Mutating a nanobody against a DUF59 domain-containing protein from Bacteroidota

Target sequence: MIEPKSDIEKDILLALQQVFDPEIPVNIYELGLIYGLEVDKANNVLVTMTLTSPNCPAADQLVEDVKSAVEDVPKVADVDIKIVFEPEWSMKMMSEAALLELGML

Starting nanobody, numbered sequentially along the chain: QVQLQESGGGLVQAGGSLRLSCKASGITDRGVLRTWYRQAPGKERELVALIFGNGFTDTVDSVKGRFTISRDNVQNTVYLEMNNLKPEDTAVYYCNAFVLGIKEQYWGQGTQVTVSS

Structure prediction before any mutation:
């Protein structure tokens, strides 16, 4: 899980918690899909994330939802989304809240 | 009525392979977490593998690289492919369906897997 270092990073992470996987009723942050967050001095944002579906039919919509959610954060300038597949997602990346919501605790 | 039925268990020699099936009725795979658990004699039931409706899968470390979980949405069936079986894999294997929207779990009755040395 990413820990925010600034107020803008905290606001961005809260915004990401409003974005949900289309088939899992857990937000993508708690599900462990957010691998990195970088904010430069001009408040340009790079979100590094993975995808929940190997076939990616919903990938474009999810990426657009992430981009829109971060763009709506006050003071954020440009937003880029970087999709990665390493490290491979694992259930260990889920928060305790996500595990509880999914009946795994 | 949600019902889960496991099949495919049996006796196999160490190093062998089995494929377990869990056929579900009364649910779809949307919004459902499907899981395999196992319980060896005298031990607590433990998680083995999971698959989400969106295709995410994982397995526990003790079986990683040897077990693979998969799904056939047409048959509403989840599989556990078990390769390079070891005597410590001997257990009753249970499938589970957790319906995420209502937070209800359903269990199969189990299928015995016995791995002889």
């Amino acid at each position: 899980m990413i820990e925010p270092k600034s107020d803008i990073e905290k606001d961005i992470l809260l915004a990401l918690q409003q974005v949900f996987d289309p088939e899992i009723p857990v937000n993508i942050y708690e599900l462990g899909l957010i691998y990195g967050l970088e904010v430069d001095k001009a408040n340009n944002v790079l979100v590094t994330m993975t995808l929940t579906s190997p076939n990616c039919p919903a990938a474009d919509q999810l990426v657009e939802d992430v981009k829109s959610a971060v763009e709506d954060v006050p003071k954020v300038a440009d937003v880029d989304i970087k999709i990665v597949f390493e490290p491979e997602w694992s259930m260990k990346m889920m928060s305790e809240a996500a595990l509880l919501e999914l009946g795994m605790l | 009525q949600v019902q889960l039925q496991e099949s495919g268990g049996g006796l196999v020699q160490a190093g062998g392979s089995l494929r377990l099936s869990c056929k579900a009725s009364g649910i779809t795979d949307r919004g459902v977490l499907r899981t395999w658990y196992r319980q060896a004699p005298g031990k607590e039931r433990e998680l083995v593998a999971l698959i989400f409706g969106n295709g995410f899968t994982d397995t526990v470390d003790s079986v990683k690289g040897r077990f693979t979980i998969s799904r056939d949405n047409v048959q509403n069936t989840v599989y556990l492919e078990m390769n390079n079986l070891k005597p410590e894999d001997t257990a009753v294997y249970y499938c589970n369906a957790f319906v995420l929207g209502i937070k209800e779990q359903y269990w199969g009755q189990g299928t015995q897997v016995t791995v002889s040395s």

Every structure and binding effect described here is computed rather than measured.

Round 1. The binder's Leu33 (CDR1) rests on target Met104, and its Phe52 (CDR2) on target Ile24, Trp89, Met94 and Leu102. Thr59 (CDR2) grazes target Met91, and Lys103 (CDR3) forms a salt bridge with target Glu101. Is the Leu33Tyr + Phe52Met + Thr59Tyr + Lys103His variant worse at binding than the starting design? Prediction: Yes, worse. No reliable pose emerges. Disturbed hydrophobic packing or the loss of a full positive charge could be responsible, and the starting design remains the incumbent.

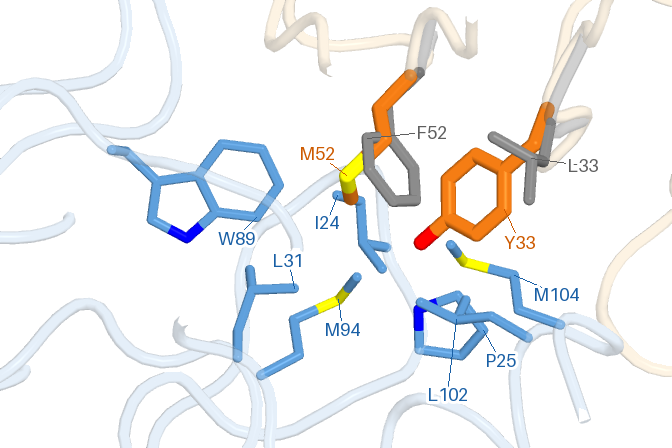
Phe52Met and Leu33Tyr laid onto the earlier pose near target Ile24, Trp89 and Met104, with old side chains gray, new ones orange and target residues blue. Dashes in these pictures mark polar contacts in a single prediction; some don't hold up in repeat predictions, and the text doesn't count them.

Round 2. The binder's Phe98 (CDR3) lies against target Leu102 and Gly103. Classify the effect of Phe98Lys on binding as increased, decreased or unchanged. Prediction: Increased. Lys98 keeps only the Gly103 contact, and binder Phe52 loses target Met94, so contacts do not explain the gain. A positive charge may suit this acidic target. The variant becomes the incumbent.

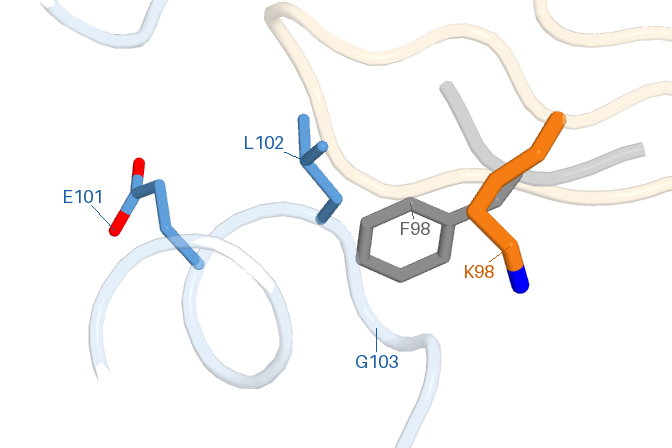
Phe98Lys beside target Glu101, Leu102 and Gly103.

Round 3. The backbone of binder Gly31 (CDR1) hydrogen-bonds to target Glu23, which binder Gly53 (CDR2) brushes. Leu50 (CDR2) meets target Met91, and Leu100 (CDR3) target Pro25 and Leu102. Sort Gly31Ser + Leu50Phe + Gly53Leu + Leu100Thr into one of three bins: stronger binder, weaker binder or no change. Prediction: Much weaker binder. The variant cannot be placed confidently and is dropped. Added bulk in CDR2 and a smaller, polar residue at 100 are both plausible causes.

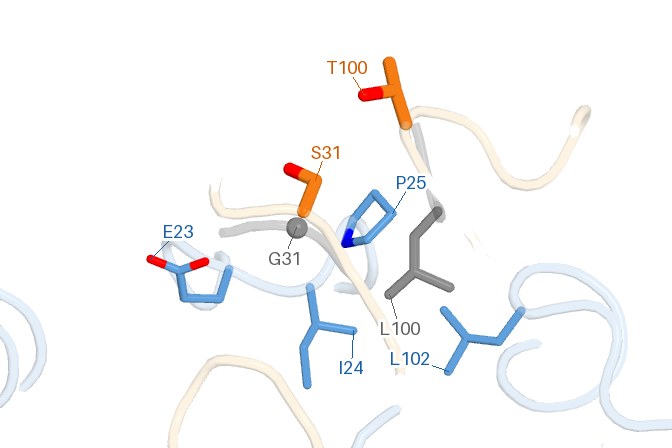
Leu100Thr and Gly31Ser laid onto the earlier pose near target Glu23, Pro25 and Leu102.

Round 4. The binder's Asp29 and Arg30 (CDR1) only skim target Glu23, while Lys98 touches target Gly103. Does Asp29Ser + Arg30Asp + Lys98Phe push affinity up or down? Prediction: Far down. The binding geometry becomes uncertain, and the incumbent stays. Two positive charges go and an acid arrives near Glu23, which may be unfavorable, though no mutation is isolated.

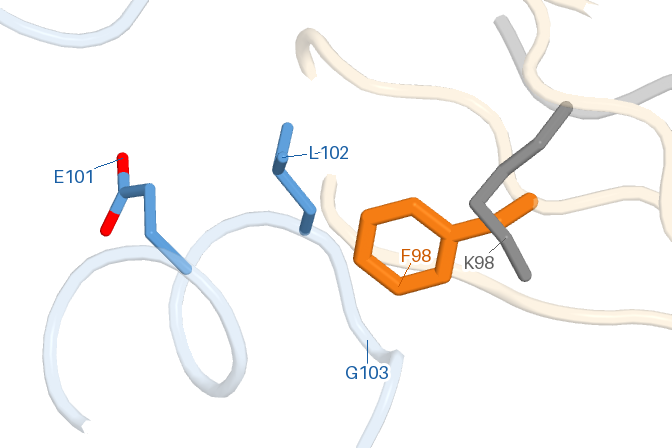
Lys98Phe beside target Glu101, Leu102 and Gly103.

Round 5. The binder's Gly55 (CDR2) makes slight contact with target Thr52. Does Gly55Asn make the association less stable? Prediction: Yes, much less stable. This single mutation leaves no credible pose and is discarded. The loop may need glycine's backbone freedom, or there may be no room for a side chain.

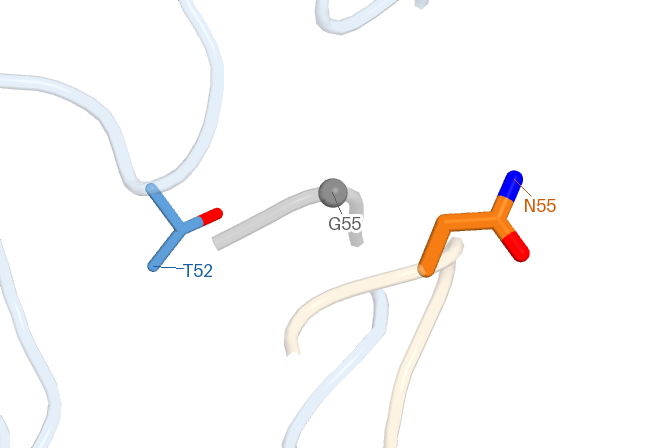
Gly55Asn beside target Thr52.

Round 6. Binder Arg30 grazes target Glu23, Leu50 sits against target Met91, and Thr57 (CDR2) brushes target Trp89. Does Arg30Lys + Leu50Tyr + Thr57Gln make a better or a worse binder? Prediction: A far worse binder. No dependable complex is modelled, and the incumbent holds. As in round 3, a ring at 50 may crowd Met91, but both rounds include other mutations.

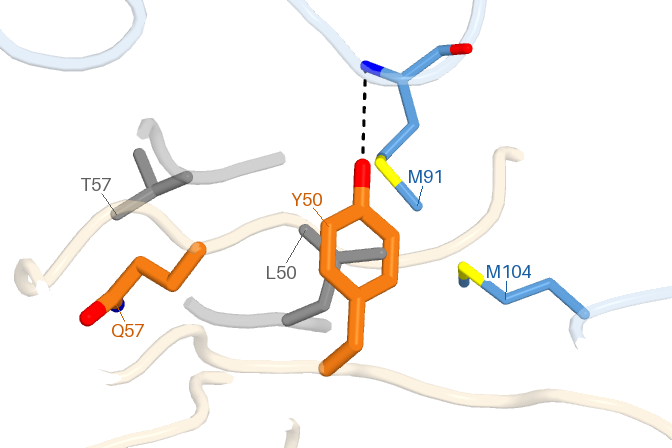
Leu50Tyr and Thr57Gln, shown with target Met91 and Met104.

Round 7. The binder's Phe56 (CDR2) nestles against target Leu33, Leu51, Thr52 and Trp89. Is the Phe56Met variant worse at binding than the incumbent? Prediction: No, it is far better. Met56 retains just Thr52 and Trp89, and binder Asn54 loses target Ile24. A flexible hydrophobic chain probably fits here more comfortably than a rigid ring, despite touching less. Met56 is carried forward.

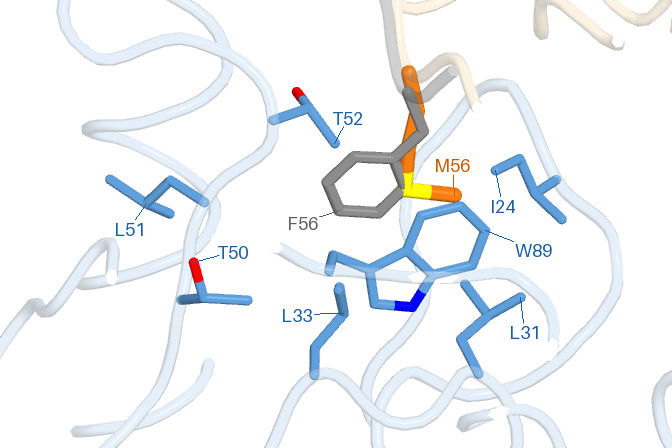
Phe56Met among target Leu31, Leu33, Leu51, Thr52 and Trp89.

Round 8. In CDR2, binder Gly53 skims target Glu23, Asn54 hydrogen-bonds to target Asp21 and touches Glu23, and Asp58 hydrogen-bonds to target Ser90 and the Met91 backbone. Leu100 covers target Pro25 and Leu102. Is binding increased, decreased or unchanged by Gly53Leu + Asn54Lys + Asp58Ile + Leu100Phe? Prediction: Greatly decreased. The variant has no trustworthy pose and is set aside. Isoleucine cannot make aspartate's side-chain hydrogen bonds, one likely cost among several.

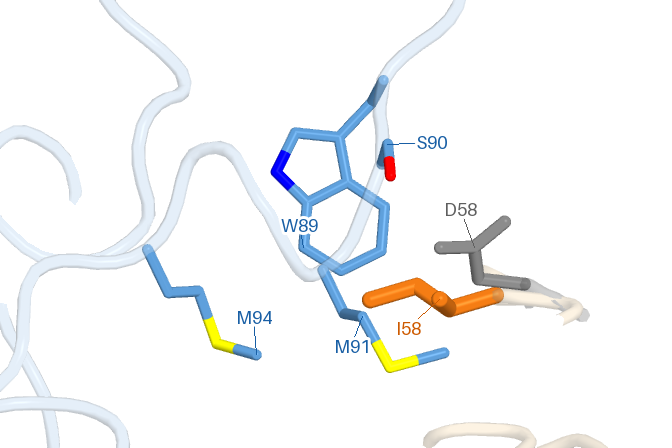
Asp58Ile laid onto the earlier pose near target Trp89, Ser90 and Met91.

Round 9. The binder's Lys98 rests on target Gly103. Which bin fits Lys98Phe alone: stronger binder, weaker binder or no change? Prediction: Weaker binder. The ring touches both Leu102 and Gly103 on the target, while binder Asn54 stops packing against target Asp21. As in round 2, lysine is favored despite less contact, perhaps for its charge, and it stays.

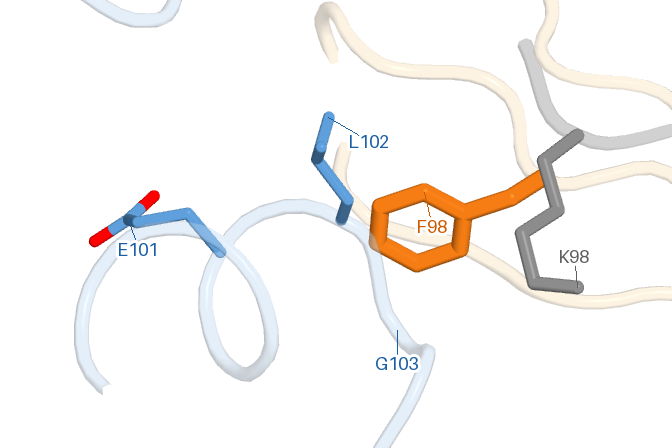
Lys98Phe with target Glu101, Leu102 and Gly103.

Round 10. Binder Gly53 grazes target Glu23. In CDR3, Lys98 meets target Gly103, Leu100 meets target Pro25 and Leu102, and Gln105 has no steady partner. Does Gly53Pro + Lys98Phe + Leu100Phe + Gln105His move affinity up or down? Prediction: Up. Pro53 now presses on Glu23, Phe98 adds Leu102, Phe100 keeps leucine's partners, and His105 touches Gly103 and hydrogen-bonds to its backbone. Binder Asn54 regains target Ile24, while Gly31 loses its bond to Glu23. Since Phe98 alone was unfavorable, the gain probably depends on its companions, perhaps through a stiffer CDR2 or the new hydrogen bond. All four enter the incumbent.

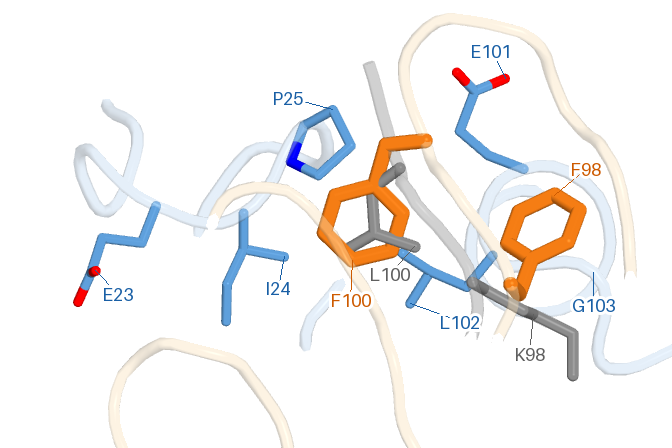
Leu100Phe and Lys98Phe beside target Pro25, Leu102 and Gly103.

Round 11. The binder's Met56 now touches target Leu31, Thr52 and Trp89. Does Met56Phe destabilize the association? Prediction: Yes, it becomes less stable. The ring trades target Leu31 for Leu33 and Leu51, and binder Phe52 gains target Trp89. As in round 7, fit seems to matter more than the extent of contact. Met56 is kept.

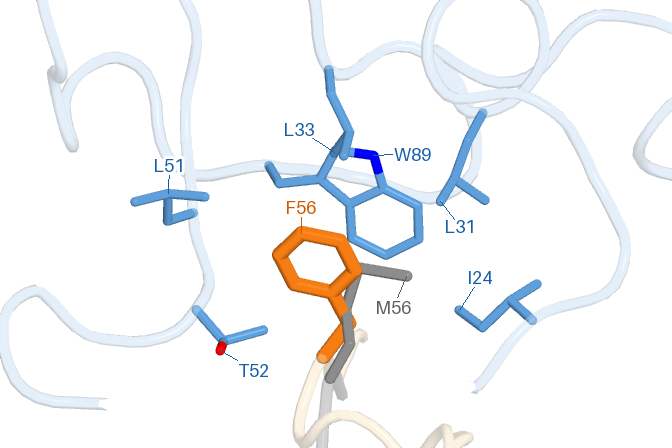
Met56Phe among target Leu31, Leu33, Leu51, Thr52 and Trp89.

Round 12. Binder Leu33 touches target Met104, Leu50 target Met91 and Met104, and Pro53 target Glu23. Asp58 bonds to target Ser90 and Met91. Would Leu33Glu + Leu50Arg + Pro53Gly + Asp58Lys give a better or a worse binder? Prediction: A much worse binder. No convincing pose is found, so the incumbent stands. Placing charges against the methionines and reversing the charge at 58 could each be costly.

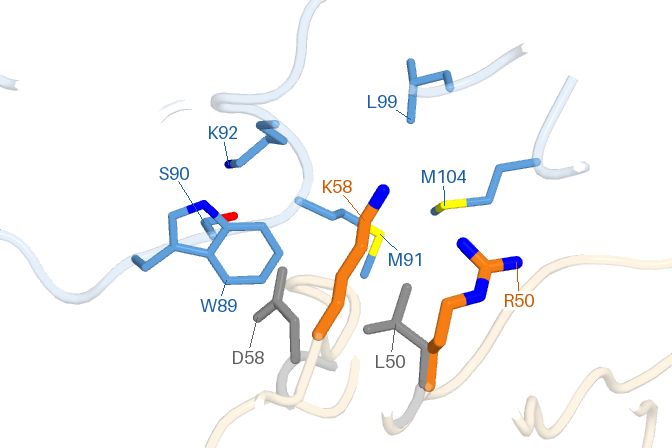
Asp58Lys and Leu50Arg laid onto the earlier pose near target Ser90, Met91, Lys92 and Met104.

Round 13. The binder's Asp58 lies against target Ser90 and Met91, hydrogen-bonding to the serine and to the methionine's backbone. Does the Asp58Tyr variant bind worse than the incumbent? Prediction: Yes, far worse. Tyr58 still touches Met91 but makes neither bond. A small carboxylate appears well suited to this start of a target helix, and Asp58 stays.

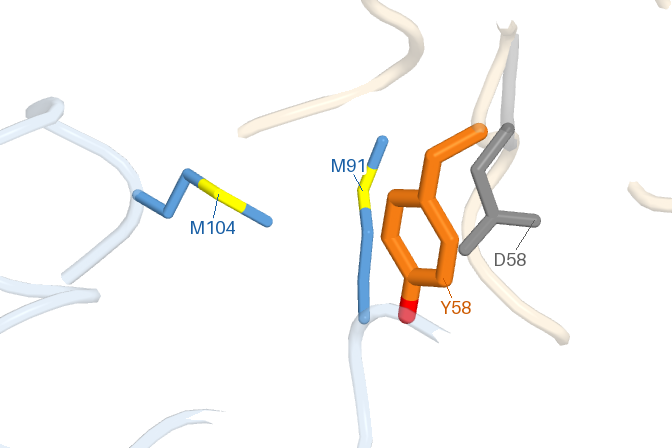
Asp58Tyr near target Met91 and Met104, with the old binder laid onto the new pose.

Round 14. Binder Leu33 meets target Met104, Leu50 meets target Met91 and Met104, Thr57 skims target Trp89, and Lys103 pairs with target Glu101. Classify binding after Leu33Ile + Leu50Ala + Thr57Val + Lys103Asn as increased, decreased or unchanged. Prediction: Decreased. Ile33 adds target Leu102 and Val57 still skims Trp89, but Ala50 scarcely reaches Met104 and Asn103 has no lasting partner. Binder Phe52 exchanges target Leu102 for Trp89. Lost packing at 50 and the lost salt bridge are likely costs. The incumbent is unchanged.

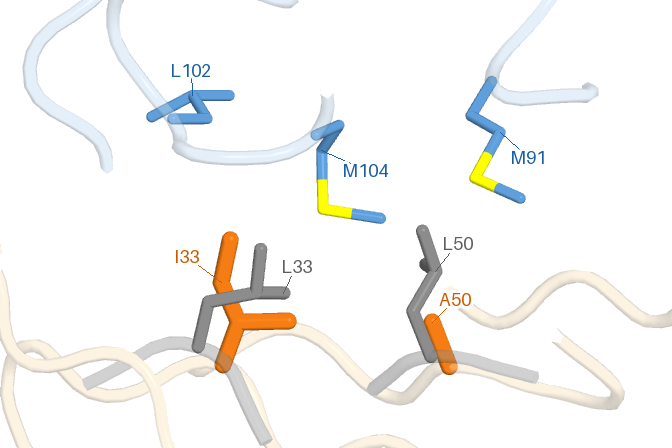
Leu33Ile and Leu50Ala beside target Met91, Leu102 and Met104.

Round 15. The binder's Leu33 leans on target Met104. Sort Leu33Phe as a stronger binder, a weaker binder or no change. Prediction: Much weaker binder. The variant finds no reliable placement, and leucine stays. The site probably lacks room for a ring, which would also fit the tyrosine in round 1.

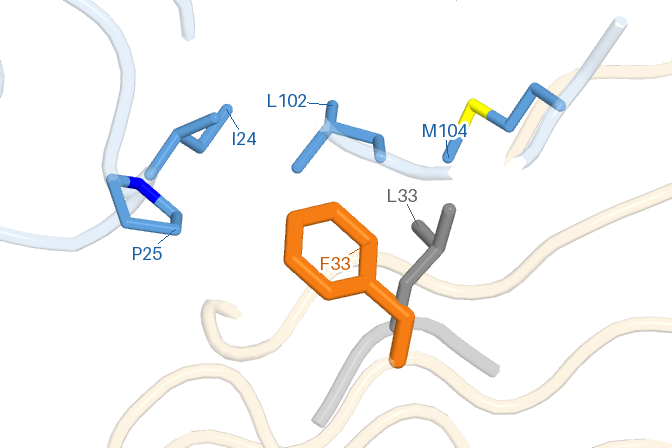
Leu33Phe near target Ile24, Pro25, Leu102 and Met104.

Round 16. Binder Asp29 and Ile102 (CDR3) have no steady target contact, and Thr57 brushes target Trp89. Does Asp29Ser + Thr57Ser + Ile102Thr send affinity up or down? Prediction: Up. Ser29 and Thr102 still lack partners, Ser57 still brushes Trp89, and binder Asn54 stops packing on target Asp21 and Ile24. The contacts offer no explanation. All three mutations are carried forward.

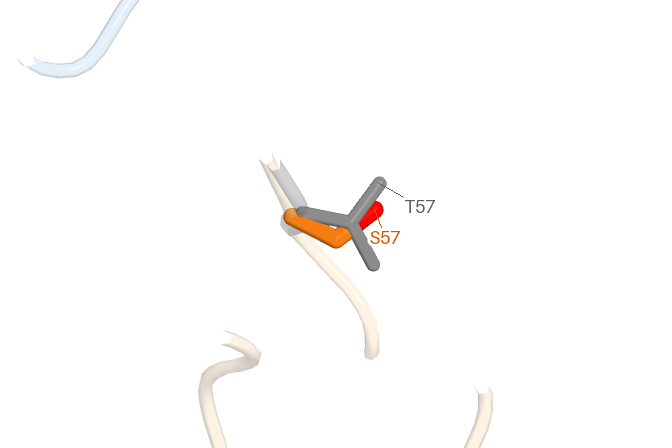
Thr57Ser, with no target residue close enough to be drawn.

Round 17. Binder Phe52 lies on target Ile24 and Leu102, Asn54 hydrogen-bonds to target Asp21 and Thr52, and His105 bonds to the backbone of target Gly103. Does Phe52Arg + Asn54Leu + His105Phe make the association less stable? Prediction: Yes, far less stable. The pose becomes uncertain and the variant is dropped. Putting a charge on a hydrophobic patch and removing two hydrogen-bonding side chains may all contribute.

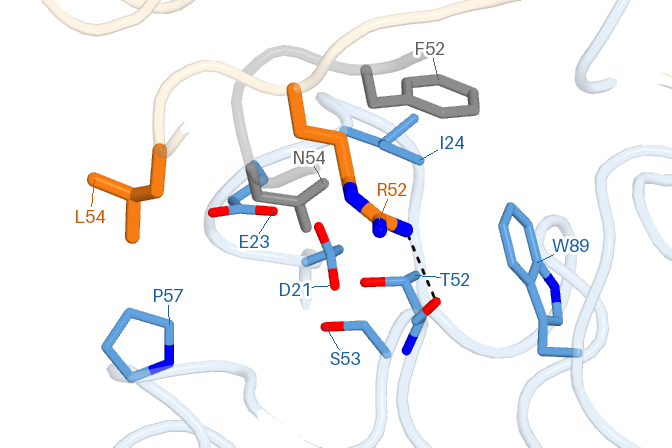
Phe52Arg and Asn54Leu near target Asp21, Glu23, Ile24, Thr52 and Trp89.

Round 18. Binder Met56 touches target Leu31, Thr52 and Trp89, Ser57 grazes Trp89, and His105 bonds to target Gly103. Does Met56Tyr + Ser57Thr + His105Ser yield a better or a worse binder? Prediction: A worse binder. Tyr56 keeps Trp89 and bonds to the target's Met91 backbone, but Thr57 and Ser105 have no steady contacts. Binder Phe52 gains Trp89, while Pro53 leaves target Glu23, and Asn54 and Asp58 lose their bonds to target Asp21 and Ser90. The ring may displace CDR2, although its effect is not isolated. The incumbent stays.

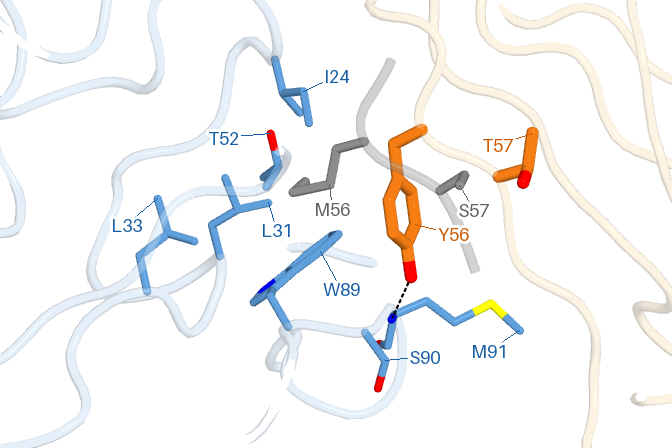
Met56Tyr and Ser57Thr near target Leu31, Thr52, Trp89 and Met91.

The best design is the incumbent from round 16, which carries Asp29Ser + Gly53Pro + Phe56Met + Thr57Ser + Leu100Phe + Ile102Thr + Gln105His. It is predicted to bind far better than the starting design, with a confidently modelled interface.

Final sequence: QVQLQESGGGLVQAGGSLRLSCKASGITSRGVLRTWYRQAPGKERELVALIFPNGMSDTVDSVKGRFTISRDNVQNTVYLEMNNLKPEDTAVYYCNAFVFGTKEHYWGQGTQVTVSS

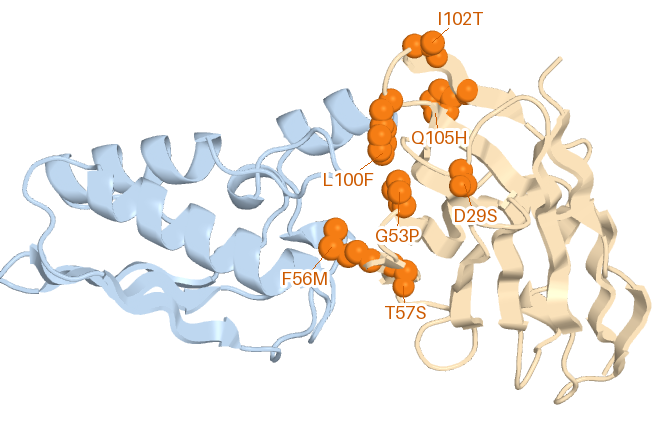
The final complex, with the target pale blue, the binder pale orange and side chains that differ from the start shown as orange spheres.

The predictions favor closely fitted hydrophobic side chains: binder Leu33, Leu47 and Leu50 against the target's Met91 and Met104, Phe52 against its Ile24 and Leu102, and flexible Met56 against its Leu31, Thr52 and Trp89. Binder Pro53, Phe100 and His105 are favored as a group. They arrived with Phe98, although lysine is preferred there in single comparisons.

Among polar contacts, the predictions most clearly favor binder Asp58, bonded to target Ser90 and the Met91 backbone. The best design also pairs binder Asn54 with target Asp21 and Thr52, His105 with the target's Gly103 backbone, framework Asp61 with target Lys92, and Lys103 with target Glu101.

Single mutations argue against aromatic rings at binder positions 33, 56 and 58, and for keeping Gly55. Combined mutations caution, less firmly, against resizing Leu50, putting charges at 33, 50 or 52, and giving up the hydrogen bonds or salt bridge at 54, 103 and 105.